Mutating a minibinder against an AbiEii/AbiGii toxin family protein

A tryptophan, its broad ring set on a strand, marks the binding site on this bacterial nucleotidyl transferase of the AbiEii/AbiGii toxin family. The binder is an 85-residue miniprotein. All structures here are computed, and the effects on binding are estimates that no experiment has tested.

Target sequence: MKNTLKVINELREKGLIKDYAIGGGIGTLRWVEPFFTRDLDIFIILAQESKDKKLINLSPIYDYLKSKGYNEWIGQWLIIEGIPVEFIPAFGLAKESVENAIETNFEGVKTKVMTPEYLISLLLKASRDKDKIKIKMLLEQTRIDMEKLKALLTKYNLNDAFKGFINKT

Starting binder: MSELLDKQIEELSKMSKEEIKKFLTNQRGGEVSKKEKKAIDYIVSLIKNDVTKAKKIFAEIVKKYKIDADNVFIGGSILYSLYPQ

Mutations always refer to the binder. Each mutant is made from the best design so far and compared with it, beginning with the starting binder.

Does predicted binding rise after Q8L and N71F?

Result: No, it falls sharply. Binder Gln8, in helix 1, only grazes target Lys54, Leu55 and Ile56, while the binder's loop residue Asn71 hydrogen-bonds to the backbone of target Phe91. Phenylalanine cannot make that bond and needs more room, which may matter, but the mutant has no reliable modeled placement to confirm it.

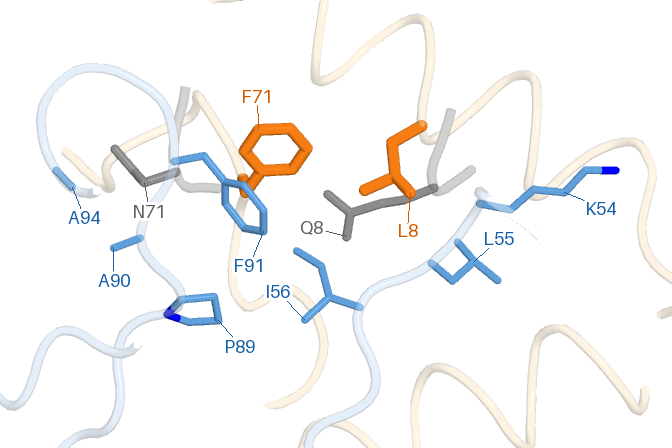
Q8L and N71F near target Leu55, Ile56 and Phe91, with old side chains gray, new ones orange and target residues blue. Only one of the repeated predictions is pictured each time, with dashes for its possible hydrogen bonds; the text follows the consensus of the predictions, so the two can differ.

Do E11K and R28Y compromise binding?

Result: Yes, predicted binding is weaker. Binder Glu11, in helix 1, rests against target Lys54 and Leu55. Binder Arg28, in helix 2, lies on target Trp73 and hydrogen-bonds to the Gly75 backbone. The mutant's position is uncertain, though both a positive charge beside a lysine and the loss of arginine's reach are plausible costs.

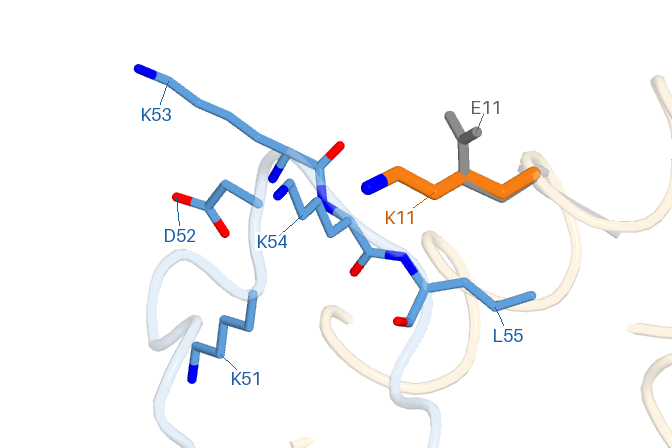
E11K beside target Lys54 and Leu55.

Is the Q8I, E31R mutant worth synthesizing for tighter binding?

Result: No, it is expected to bind far worse. Binder Gln8 and the loop residue Glu31 make only glancing contacts, the latter with target Asn71. The mutant cannot be placed with confidence, and such faint contacts do not explain the drop.

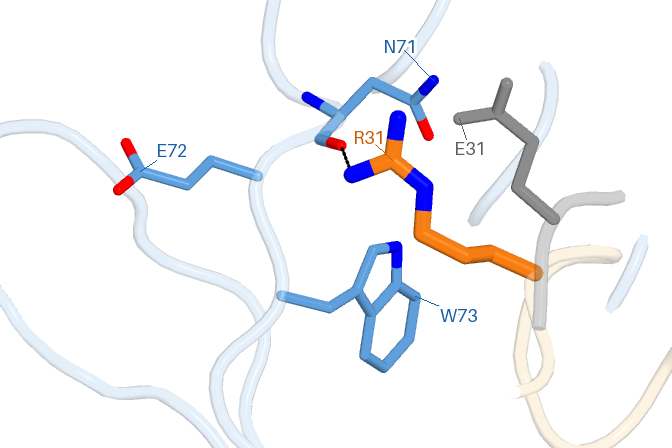
E31R near target Asn71 and Trp73.

Does binding rise after E11G and D70W?

Result: No, it is predicted to fall. Glycine removes the side chain that meets target Lys54 and Leu55, and can loosen helix 1. Tryptophan replaces the binder's loop residue Asp70, which forms a salt bridge with target Lys125. Either loss could contribute, and no dependable binding arrangement emerges.

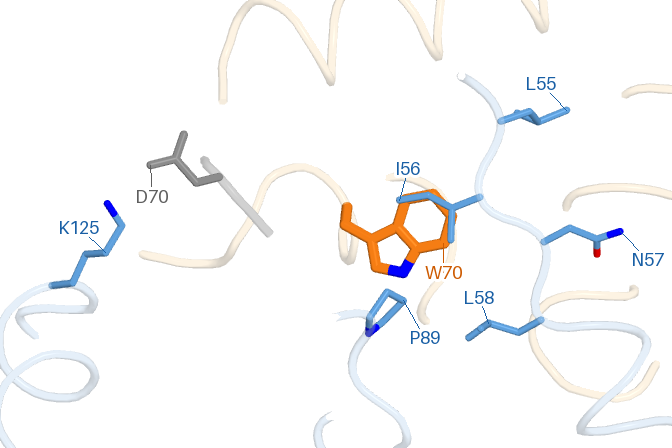
D70W laid onto the earlier design's pose, with target Ile56, Leu58, Pro89 and Lys125.

Do E11V and F23P compromise binding?

Result: Yes, predicted binding suffers badly. Valine shortens binder position 11, and proline removes the ring of binder Phe23 from target Leu55 and Asn57. Proline also lacks the backbone NH that helix 2 would use, so distortion is plausible, although the mutant's placement is unresolved.

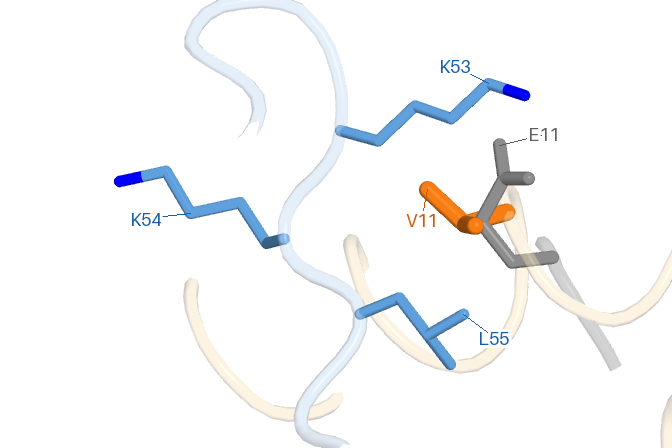
E11V beside target Lys53, Lys54 and Leu55.

Is the E31K, F73N mutant worth synthesizing?

Result: Likely yes, since predicted binding improves. Binder Lys31 brushes target Asn71 just as the glutamate did. In the binder's loop, Phe73 touches target Ile56 and Leu58, whereas the smaller Asn73 keeps only Ile56. Binder Gln27 gains packing against target Asn57. These contacts do not clearly explain the gain, but both mutations carry forward in the new best design so far.

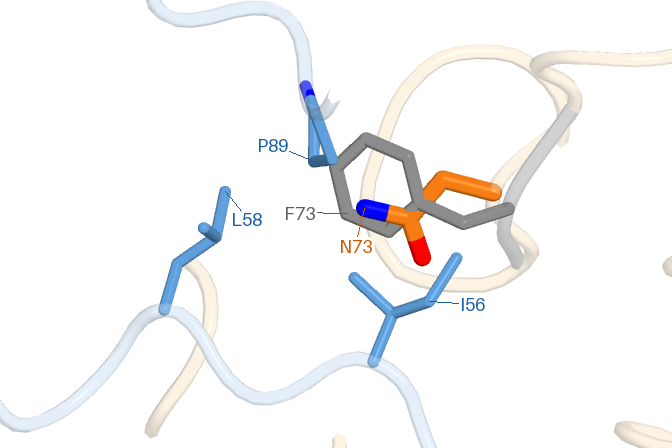
F73N beside target Ile56, Leu58 and Pro89.

Does binding rise after K7R and E11R?

Result: No, the prediction is that it falls. In helix 1, binder Lys7 has no lasting contact, and Arg7 only skims target Lys54. Binder Arg11 keeps the glutamate's contact with target Leu55, adds Lys54 and forms a salt bridge with Asp52, while binder Gln27 loses its packing on target Asn57. A new salt bridge evidently does not guarantee a better design.

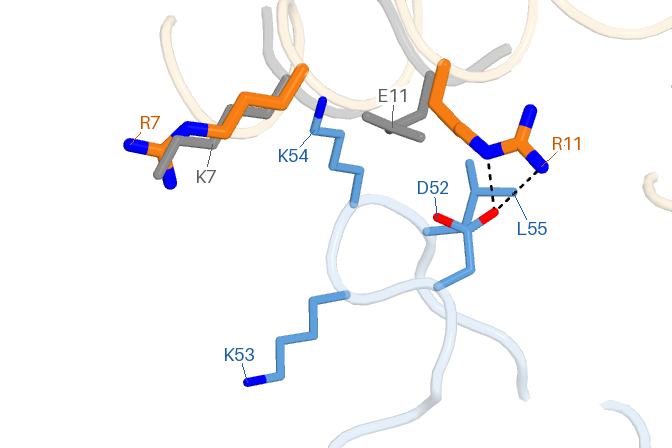
K7R and E11R near target Asp52, Lys54 and Leu55.

Do Q8E and D68Q compromise binding?

Result: Yes, severely, according to the prediction. In the best design so far, binder Gln8 sits against target Leu55, and the loop residue Asp68 against target Lys125. The mutant has no trustworthy placement. Adding charge beside a leucine and removing an acid beside a lysine could each be costly.

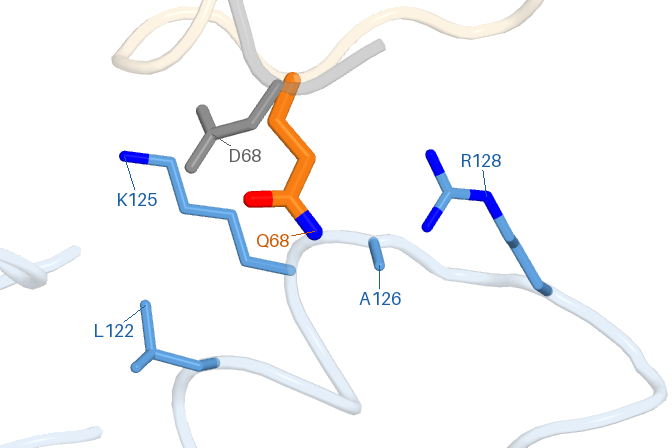
D68Q near target Lys125, Ala126 and Arg128.

Is the N26E, N71T mutant worth synthesizing?

Result: Likely yes, as it is expected to bind better. Binder position 26, in helix 2, hardly meets target Ser59 before or after. Binder Thr71 gives up asparagine's hydrogen bond to the target Phe91 backbone and nestles against Phe43 and Ile88, a hydrophobic surface that may suit its methyl group.

Binder Asp70 now pairs its backbone with that of target Phe91, Gln8 reaches target Ile56, and the backbone of binder Lys66 bonds to target Arg128. Some packing is lost, by binder Gln27 on target Asn57 and Asp70 on target Lys125. Position 71 seems the likelier cause of the gain, but is not isolated. Both mutations are kept.

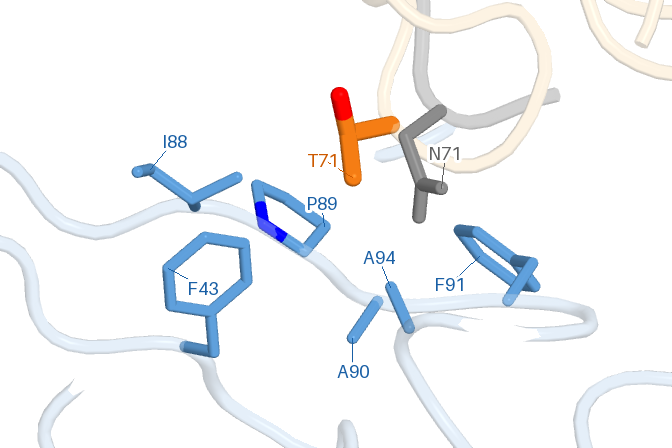
N71T among target Phe43, Ile88 and Phe91.

Does binding rise after K66Q and N73L?

Result: No, modeled binding falls. Binder Gln66, in a loop, still lies against target Arg128, but trades the lysine's backbone hydrogen bond there for a bond to the Ser127 backbone. Binder Leu73 adds target Pro89 to Ile56. Meanwhile binder Gln8 loses target Ile56, and Asp70 loses Gly92 and its bond to the Leu93 backbone. Those losses may outweigh the added packing.

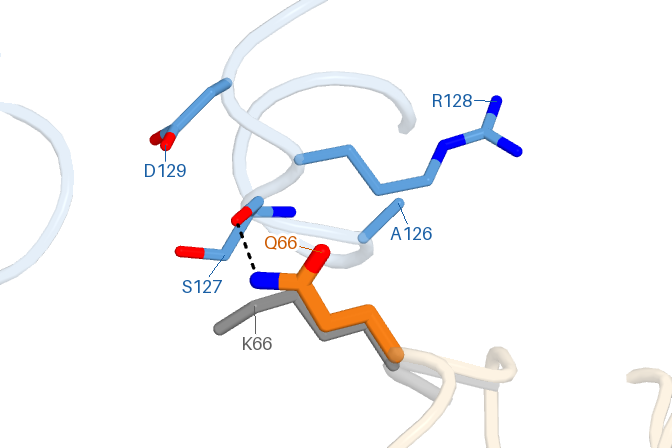
K66Q beside target Ser127 and Arg128.

Do A69P and N73F compromise binding?

Result: They do not; they strengthen it in the prediction. Binder Ala69 has no consistent contact, whereas Pro69 presses against target Lys125 and may stiffen the loop. The restored Phe73 covers target Leu58 and Pro89 as well as Ile56, and the backbone of binder Gly29 gains a bond to target Asn71. Both mutations carry forward. Since removing this phenylalanine was also part of an improvement, its value may depend on its neighbors or on the accompanying mutation.

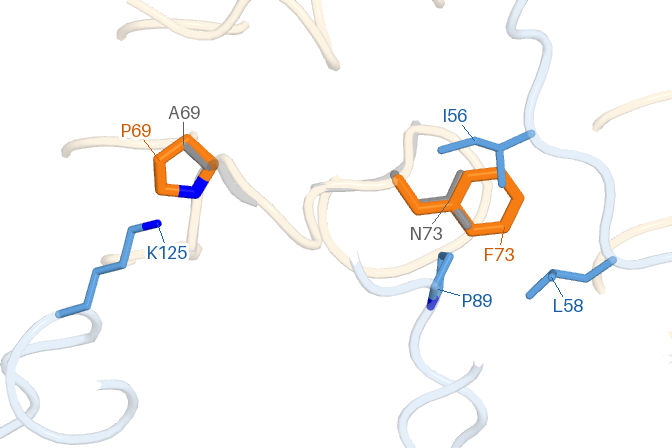
A69P and N73F with target Lys125, Ile56, Leu58 and Pro89.

Is the L12K, D70Q mutant worth synthesizing?

Result: No, it is predicted to bind much worse. Binder Leu12, in helix 1, makes a hydrophobic contact with target Leu55. Binder Asp70 sits against target Phe91 and Gly92, bonds to the Leu93 backbone and pairs with Lys125. The mutant finds no convincing placement, perhaps because lysine puts charge in a greasy contact while glutamine cannot form the salt bridge.

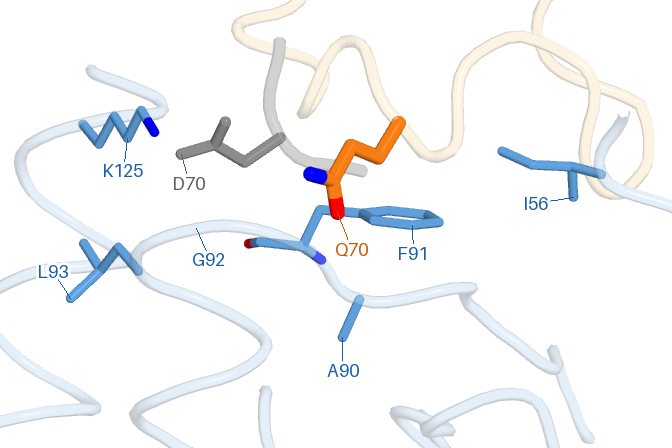
D70Q laid onto the earlier design's pose, with target Phe91, Gly92, Leu93 and Lys125.

Does binding rise after L4I and K66N?

Result: No, computed binding falls. In helix 1, binder Leu4 spans target Ile56 and Phe91, but isoleucine touches only Phe91. Binder Lys66 hydrogen-bonds with target Ser127 and Arg128, whereas the shorter asparagine merely brushes that loop. Both positions appear to lose reach.

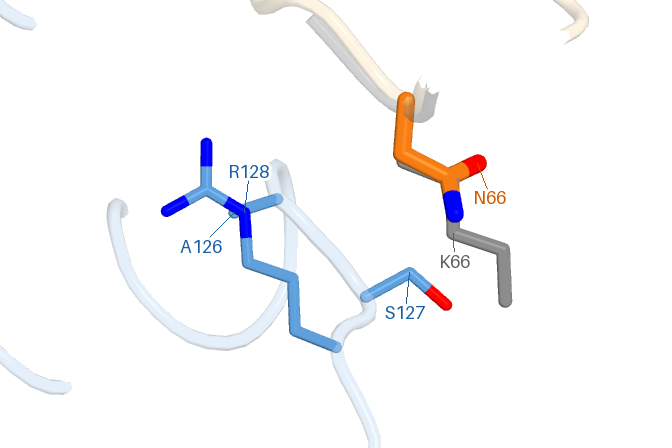
K66N near target Ala126, Ser127 and Arg128.

Do L4G and F23M compromise binding?

Result: Yes, the predicted loss is large. Binder Gly4 has no side chain to hold target Ile56 and Phe91, while Met23 retains the phenylalanine's contacts with Leu55 and Asn57. Binder Gln27 gains packing on target Tyr62, but hydrogen bonds vanish from binder Gln27, Arg28 and Gly29 to target Asn57, Trp73 and Asn71, respectively. This suggests that helix 2 shifts, though either mutation could be responsible.

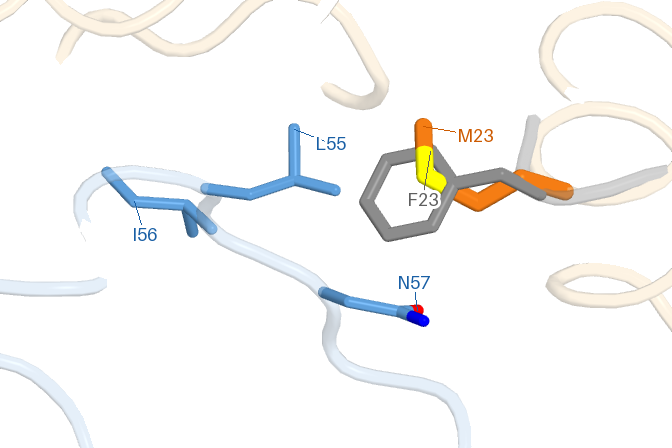
F23M beside target Leu55, Ile56 and Asn57.

Is the F23T, R28K mutant worth synthesizing?

Result: No, predicted binding is far weaker. The small binder Thr23 scarcely reaches target Leu55 and Asn57. Binder Lys28 still lies on target Trp73 and bonds to the Gly75 backbone, but loses its own backbone bond to Trp73. Binder Gln27 loses its bond to target Asn57, and Gly29 its bonds to target Lys66 and Asn71. Keeping the positive charge is not enough in this pairing.

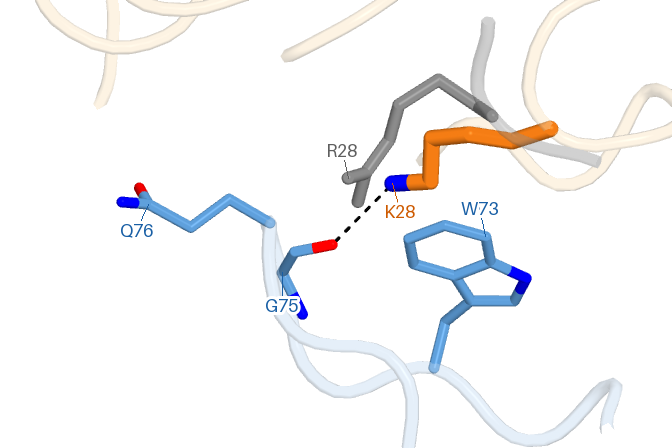
R28K beside target Trp73, Gly75 and Gln76.

The best design overall is the one reached with A69P and N73F. It differs from the start by N26E, E31K, A69P and N71T, has a confidently modeled interface and is predicted to bind far better.

Final binder: MSELLDKQIEELSKMSKEEIKKFLTEQRGGKVSKKEKKAIDYIVSLIKNDVTKAKKIFAEIVKKYKIDPDTVFIGGSILYSLYPQ

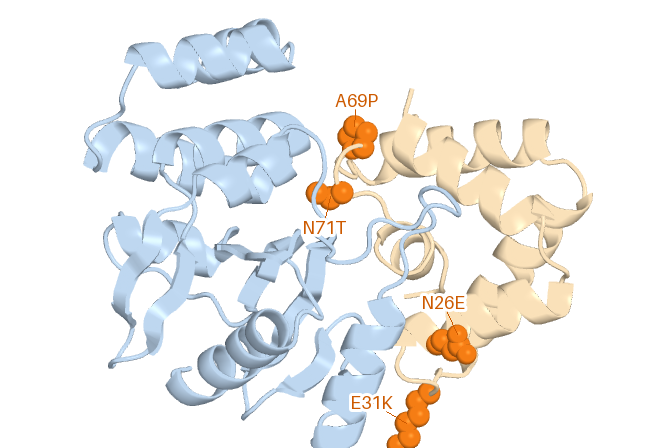
The final complex, with the target pale blue, the binder pale orange and side chains that differ from the start as orange spheres.

Because the mutations come in pairs, preferences at single positions remain inferences. The predictions favor sizable hydrophobic side chains at binder positions 4, 12 and 23, covering target Leu55, Ile56 and Phe91. Binder Phe73 extends that cover to target Leu58 and Pro89, although asparagine is tolerated there. Binder Gln27, Arg28 and Gly29 supply hydrogen bonds from target Asn57 across to Trp73, with the arginine lying on the tryptophan.

In the binder's loop, the predictions favor a long Lys66 toward target Ser127 and Arg128, acidic Asp68 and Asp70 with Pro69 around Lys125, and a compact Thr71 against Phe43 and Ile88. They disfavor mutants that remove those acids, shrink the hydrophobic anchors, put glycine or proline in the contacting helices, or replace binder Gln8 or Glu11, even when a new salt bridge appears.